Nanobody substitutions against a Planctomycetota response regulatory domain

The site on this target, a response regulatory domain-containing protein from Planctomycetota, posed a mixed chemical problem. It combined a cluster of acidic side chains, a strand with accessible backbone, and nonpolar patches bordered by polar groups. A binder had to cover this surface while replacing the hydrogen bonds it had made with water. Nothing here was measured, and all structures and outcomes are computed predictions.

Target sequence: MNMYNGKVLVAEDNPSNQKLIAILLQRMGLEVILADDGIEAVAQCGEHAFDIILMDMQMPNMNGYDTTRQLRSQGVRTPIIAVTANAMTGDEKKCIDVGCDGYLSKPIDRNKLEDLVSRYLAIQVG

Starting nanobody: QVQLVESGGGLVQAEGSLRLSCLVSGDVSSTAILGWYRQAPGKQREFVARIFSNGNTDYADSVRGRFTISKDNSKKTLYLQMGSLQPEDTAVYYCRLKSSFSYWGQGTQVTVSS

In silico complex, binder last:
Amino acid sequence: MNMYNGKVLVAEDNPSNQKLIAILLQRMGLEVILADDGIEAVAQCGEHAFDIILMDMQMPNMNGYDTTRQLRSQGVRTPIIAVTANAMTGDEKKCIDVGCDGYLSKPIDRNKLEDLVSRYLAIQVG
Amino acid sequence: QVQLVESGGGLVQAEGSLRLSCLVSGDVSSTAILGWYRQAPGKQREFVARIFSNGNTDYADSVRGRFTISKDNSKKTLYLQMGSLQPEDTAVYYCRLKSSFSYWGQGTQVTVSS
């Protein structure tokens, strides 16, 4: 298993999904910070730098589309990867239109997540 | 490892006030978001208030203007000042800390009588 350097914000309201994603990323050597909704995600990005943001598009209080739009309007250029339980058609374009850089369908698995991480972050050399 | 211990709950008359405390032990990340949640009988646990690392606060609409969240970093304590209490505020109140992991306290009972 490859190890990576980086800090990832995970915006996800479901505790079981948060835990699964956090464990997978931590096993890759990544530091993980959790946000339950878009309000927390915006607050974290205002105070701390991240290398990747995983954004569940369906969150309470402030959904991932509105959150992405707000982060981009505030000048946040961090890669934002949409996480959706998609209907196939139209979801990818909708994510791109609000400023996402990539897209993952649920359920998240280790291979999908590592492929994504490898695109944006450097592998630790042992 | 983080541990959270709530205190300050009790019985109070409507329109009364209470102050809840949550003692935080362990290493607290600079990314930590601290908050209060509550669970009334027969209902799901709901958000009450949270305080971000920079001190900014956010409140549920049902408590905005009546409750104040604050923290004292030197005492490692989170507070919830509850004013103008109503019977519908009756619940078990939980302290929560979230950063790389989510931690919950055991809760403190608040009962508001009419």

Numbering runs sequentially along each chain, without an antibody scheme. Substitutions always refer to the binder, and each trial was compared with the reference, the best design up to that point.

Trial 1, I33→L/F52→I/K98→G, weakened predicted binding. Binder I33 in CDR1 and F52 in CDR2 had rested against the helix carrying target E40, while K98 in CDR3 formed salt bridges with target D36 and E40. Glycine cannot pair with those acids, a plausible cost, but the variant could not be placed reliably and no single substitution could be blamed.

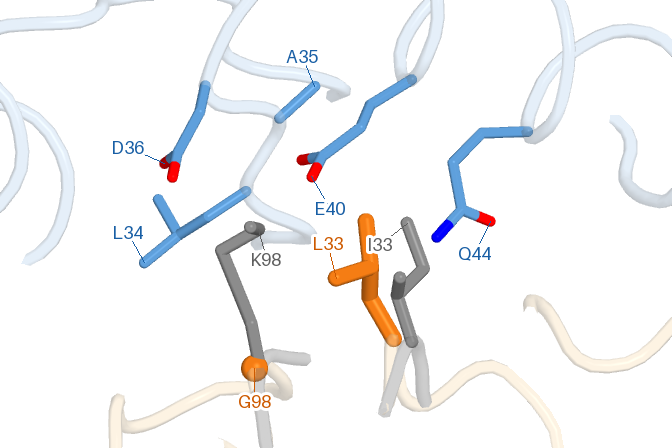
K98→G and I33→L overlaid on the earlier pose near target D36, E40 and Q44, with old side chains gray, new ones orange and target residues blue. Dashes in these pictures mark polar contacts in a single prediction; the discussion ignores those that don't recur across predictions.

With R50→I/S99→I in trial 2, the target was predicted to find the binder a looser partner. R50 in CDR2 had paired with target D37 and E40, and S99 in CDR3 had made a backbone-to-backbone hydrogen bond with target L34. No dependable pose emerged, perhaps because isoleucine left the acids uncompensated.

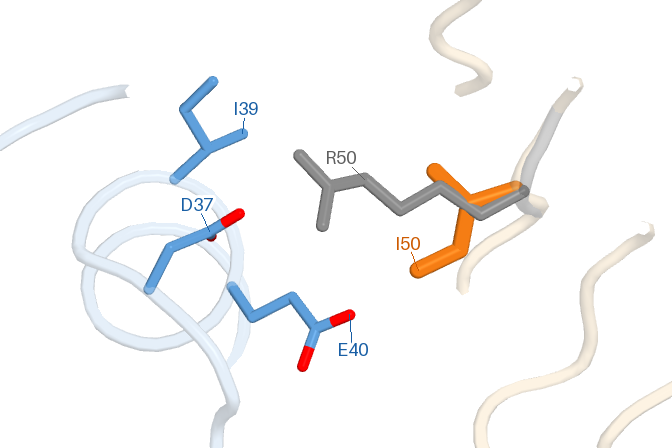
R50→I overlaid on the earlier pose beside target D37, I39 and E40.

For trial 3, I33→R/S99→A/S100→Y, binding was expected to decrease. Binder S100 in CDR3 had hydrogen-bonded to the backbone of target V32, and tyrosine would put its hydroxyl much farther out. Arginine added positive charge near target E40, yet the binding position became uncertain.

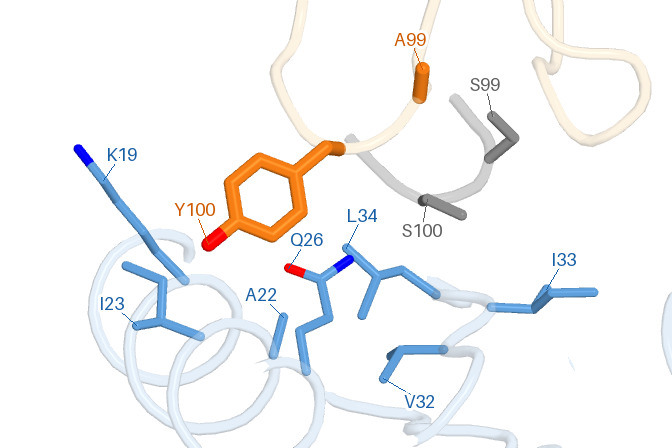
S100→Y and S99→A with target Q26, V32, I33 and L34.

In trial 4, F52→I/S53→R/S100→Y was predicted to weaken binding. Binder F52 had covered target E40 and A43, while S53 only grazed target E47 and H48. The pose was again unresolved. Tyrosine at 100 and isoleucine at 52 had each now appeared in two setbacks, though never alone.

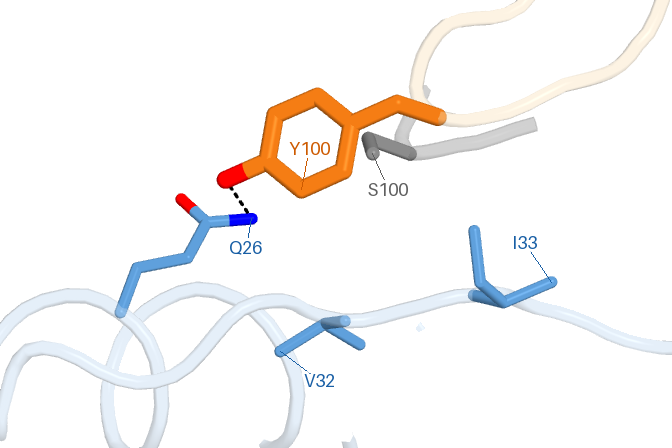
S100→Y beside target Q26, V32 and I33.

Following F52→L/K98→R in trial 5, the modelled binder held the target more weakly. Leucine kept position 52 nonpolar and arginine kept the charge that had faced target D36 and E40, but the complex could not be modelled with confidence. Preserving chemical class was evidently no guarantee.

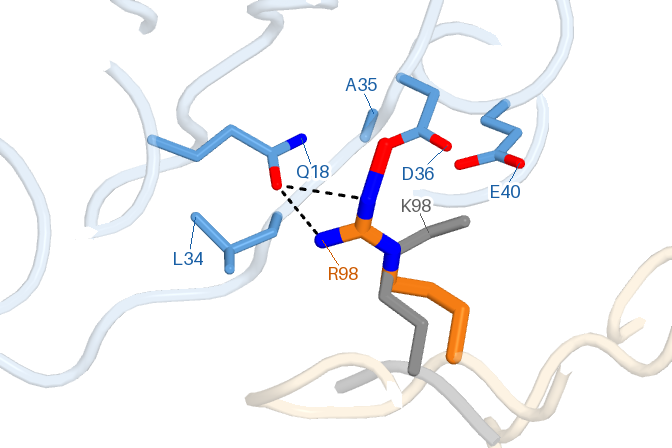
K98→R near target L34, D36 and E40.

Trial 6, S100→T/F101→W, strengthened predicted binding. Threonine kept the hydrogen bond to the target V32 backbone and added packing against that residue. Also in CDR3, F101 had only brushed target L34, whereas the larger tryptophan lay against target K19 and A22 on a helix. Binder K98 traded packing against target L34 for a hydrogen bond to its backbone. The added surface coverage probably helped, and both substitutions entered the reference.

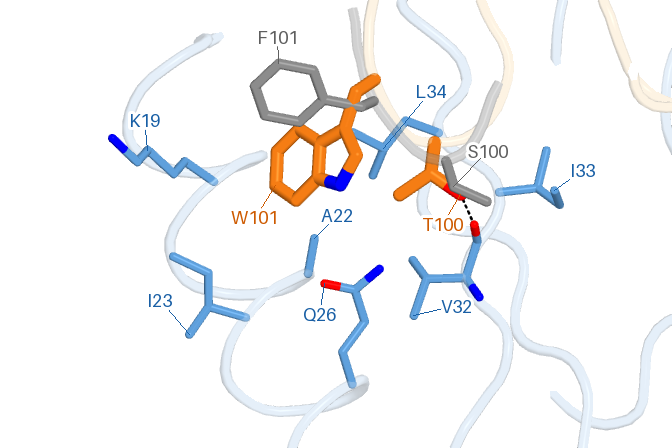
S100→T and F101→W with target K19, A22, V32 and L34.

R96→E/S99→L in trial 7 was predicted to make the binder a far looser partner. R96 in CDR3 had formed a salt bridge with target D36, so glutamate would set like charges together. That repulsion was a likely cause, but without a credible pose, leucine's effect on the backbone pairing at 99 remained unknown.

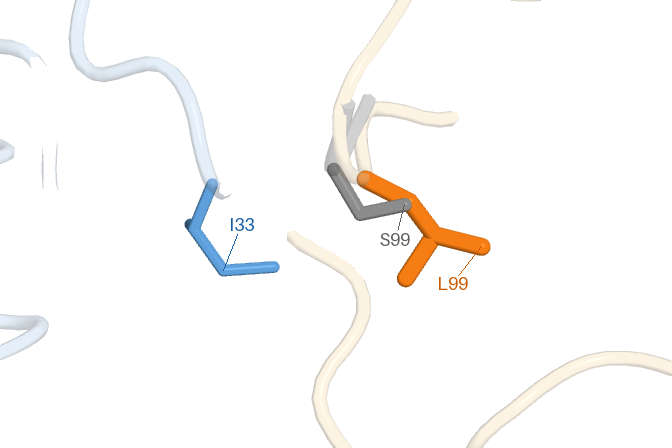
S99→L overlaid on the earlier pose beside target I33.

With T31→L/F52→L/K98→H in trial 8, binding was expected to increase. In CDR1, L31 kept threonine's contacts with target I33 and H48 and its backbone hydrogen bond to target Q44, and also reached target F50. L52 still covered target E40 and A43. Binder S53 gained a hydrogen bond to target Q44, while N54 lost one to target E47 and W101 lost contact with target K19.

H98 offered only a hydrogen bond to target E40, giving up lysine's salt bridges and its bond to the target L34 backbone. Gains around 31 and 52 may have outweighed that loss. All three substitutions were carried forward.

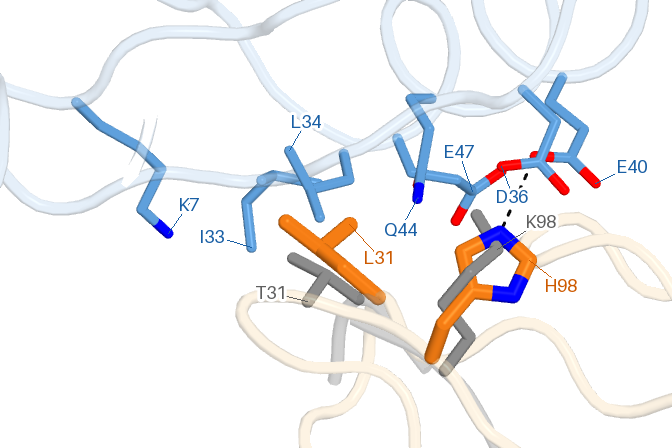
T31→L and K98→H with target I33, D36, E40 and Q44.

In trial 9, L31→T/H98→K/S99→A was predicted to weaken binding. Lysine recovered its salt bridges, but threonine no longer reached target F50 and A99 lost the backbone pairing with target L34. Binder W101 also shifted from target I23 and Q26 toward K19. These losses apparently counted for more than the restored charge.

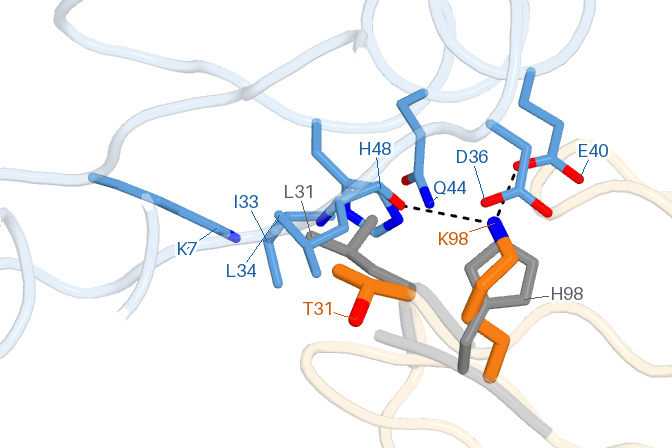
L31→T and H98→K with target I33, L34, D36, E40 and H48.

Following L31→Y/S99→H in trial 10, the binder was modelled to bind about as strongly as before. Tyrosine kept leucine's contacts, leaned against target K7 and Q44, and hydrogen-bonded to K7. H99 preserved the backbone pairing. Binder S30 gained a backbone hydrogen bond to target H48, and L52 reached target I39. The contacts did not explain why this brought no gain, and the reference stayed unchanged.

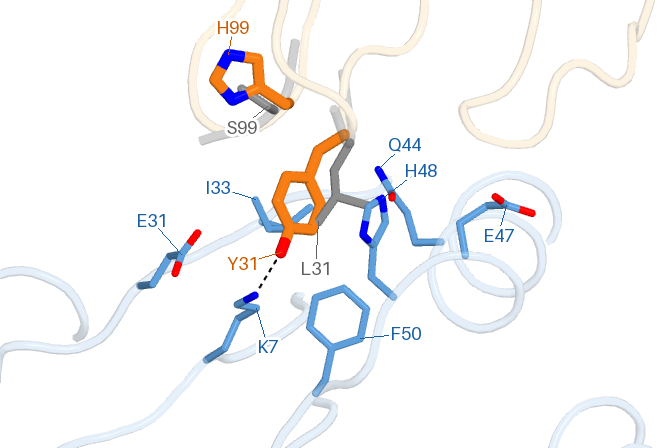
L31→Y and S99→H with target K7, I33, Q44, H48 and F50.

Trial 11, L31→F/S53→D/D58→N, greatly weakened predicted binding and left no trustworthy pose. Phenylalanine kept position 31 nonpolar, and D58 in CDR2 had hardly met target I39. Suspicion fell on aspartate at 53, which replaced the serine bonded to target Q44 and put a negative charge near target E47.

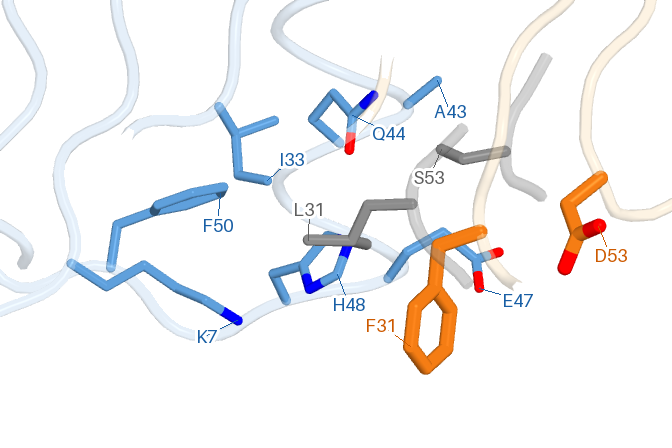
L31→F and S53→D with target I33, Q44, E47 and F50.

With L31→N/S53→D/T100→D in trial 12, the target was predicted to find the binder a much looser partner. No pose could be assigned. Besides repeating the acid at 53, this variant put a polar group against target I33 and F50 and removed the hydroxyl facing the target V32 backbone. Aspartate's side chain normally cannot donate a hydrogen bond, so each change was a plausible liability.

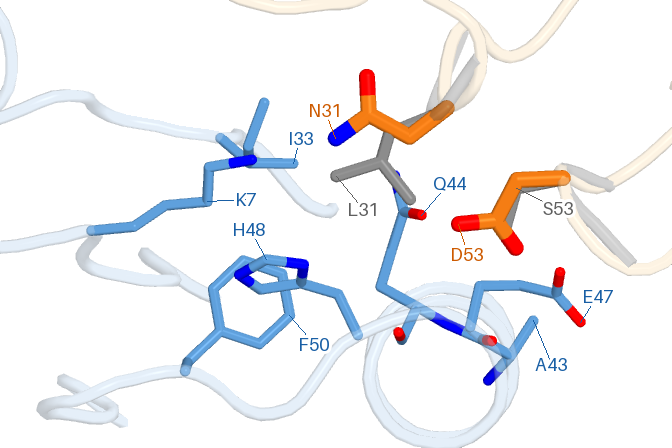
L31→N and S53→D overlaid on the earlier pose near target I33, Q44, E47 and F50.

For trial 13, L52→F/S99→H, binding was expected to fall sharply. Both positions kept their contacts, but the hydrogen bond from binder S53 to target Q44 gave way to one from binder N54 to target E47, reversing the exchange in trial 8. Since H99 had been tolerated alongside Y31, the bulkier ring at 52 was the likelier cause, perhaps by reseating CDR2.

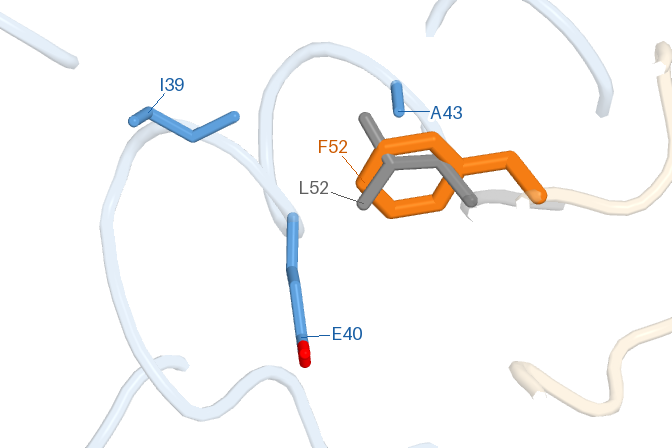
L52→F against target I39, E40 and A43.

In trial 14, A32→G/T100→N was predicted to weaken binding greatly, and the pose became uncertain. Binder A32 had no lasting target contact, but glycine may have loosened CDR1. Asparagine can donate hydrogen bonds, though its geometry may have suited the target V32 backbone less well than threonine's.

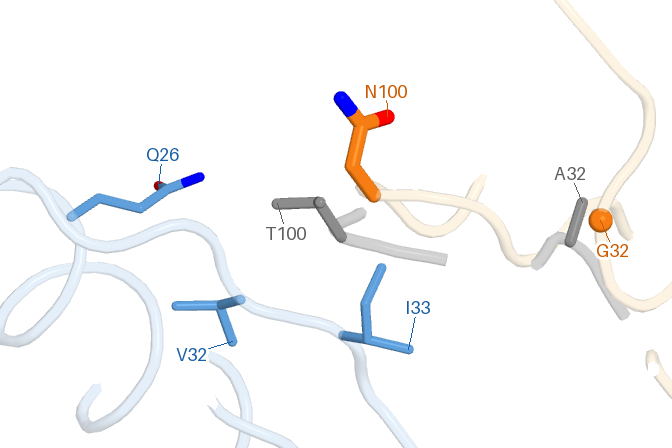
T100→N and A32→G overlaid on the earlier pose near target Q26, V32 and I33.

Following L31→Y/H98→K in trial 15, the modelled binder held the target more strongly. Tyrosine made the same expanded contacts as in trial 10, including the hydrogen bond to target K7. Lysine restored the salt bridges with target D36 and E40 and the bond to the target L34 backbone. Binder S30 again bonded to target H48, L52 reached target I39, and W101 exchanged target Q26 for K19. Unlike trials 9 and 10, this variant combined broad coverage at 31 with positive charge at 98 and kept S99. It became the reference.

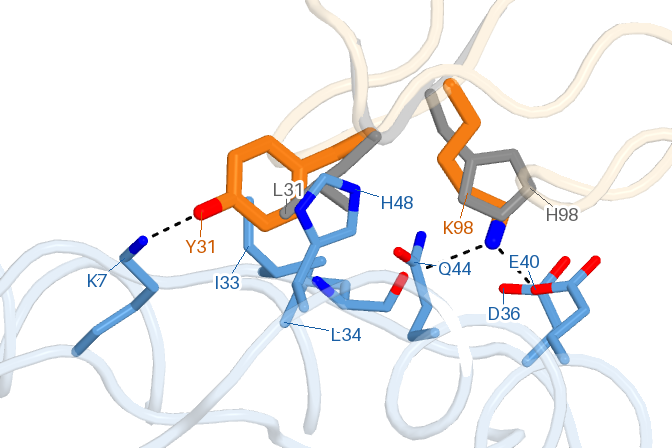
L31→Y and H98→K with target K7, L34, D36, E40 and H48.

Trial 16, S53→T/D58→W/K98→N, greatly weakened predicted binding. T53 lost the hydrogen bond to target Q44, while W58 made firmer contact with target I39. N98 still hydrogen-bonded to target L34, D36 and E40, but without a charge. New bonds from binder Y37 to target D36 and binder R96 to target Q18 did not rescue it. The lost salt bridges and the lost bond at 53 may both have mattered.

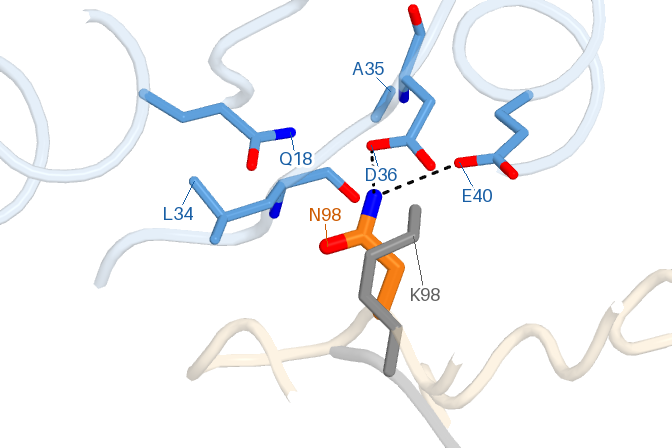
K98→N with target L34, D36 and E40.

S30→D/Y31→N in trial 17 was predicted to make the binder a far looser partner. D30 kept the backbone bond to target H48. N31 hydrogen-bonded to target K7, Q44 and H48 but no longer lay against K7 or F50, and binder K98 lost its bond to the target L34 backbone. Extra polar bonds apparently could not replace the ring's coverage, although the added acid may also have hurt.

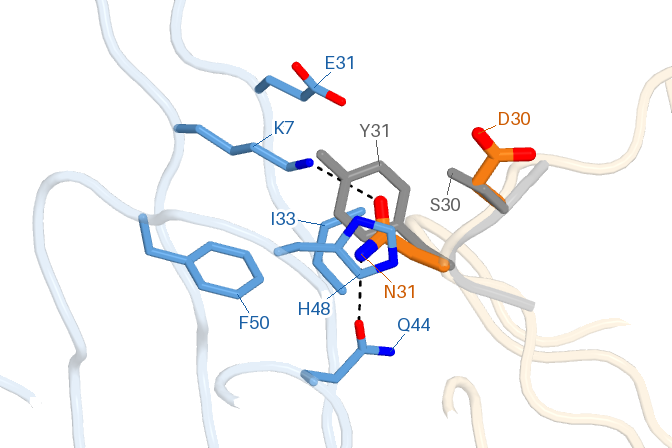
Y31→N and S30→D with target K7, I33, Q44, H48 and F50.

The best design overall came from trial 15. It differed from the start by T31→Y/F52→L/S100→T/F101→W, had a confidently modelled interface, and was predicted to bind far better.

Final nanobody: QVQLVESGGGLVQAEGSLRLSCLVSGDVSSYAILGWYRQAPGKQREFVARILSNGNTDYADSVRGRFTISKDNSKKTLYLQMGSLQPEDTAVYYCRLKSTWSYWGQGTQVTVSS

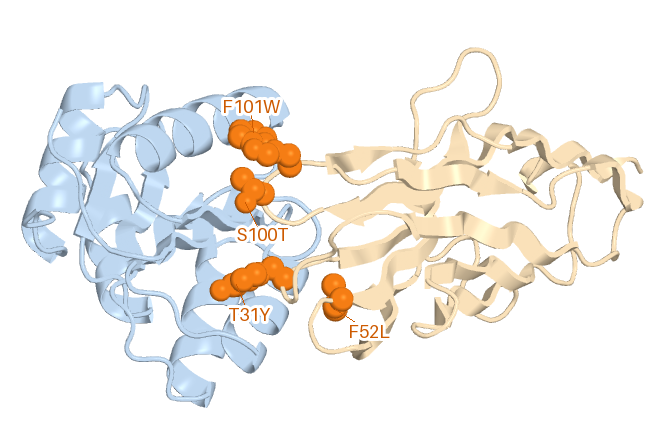
The final complex, with the target pale blue, the binder pale orange and side chains that differ from the start as orange spheres.

For this target, the predictions favored positive side chains at binder R50, R96 and K98, facing target D36, D37 and E40. They favored a large side chain at binder 31 reaching target I33 and F50, with tyrosine also bonding to target K7. In CDR2 they favored leucine at 52 over target I39, E40 and A43, and serine at 53 bonding to target Q44. In CDR3 they favored serine at 99 pairing with the target L34 backbone, a small hydroxyl side chain at 100 for the target V32 backbone, and tryptophan at 101 against target K19, A22 and I23.

Substitutions always came in groups, so individual preferences remain inferences. On that footing, the predictions argued against acids at binder 53 or 96, loss of the arginine at 50, small polar residues at 31, and replacing threonine at 100 with aspartate or asparagine. They generally disfavored giving up lysine at 98, although histidine was tolerated there alongside other changes.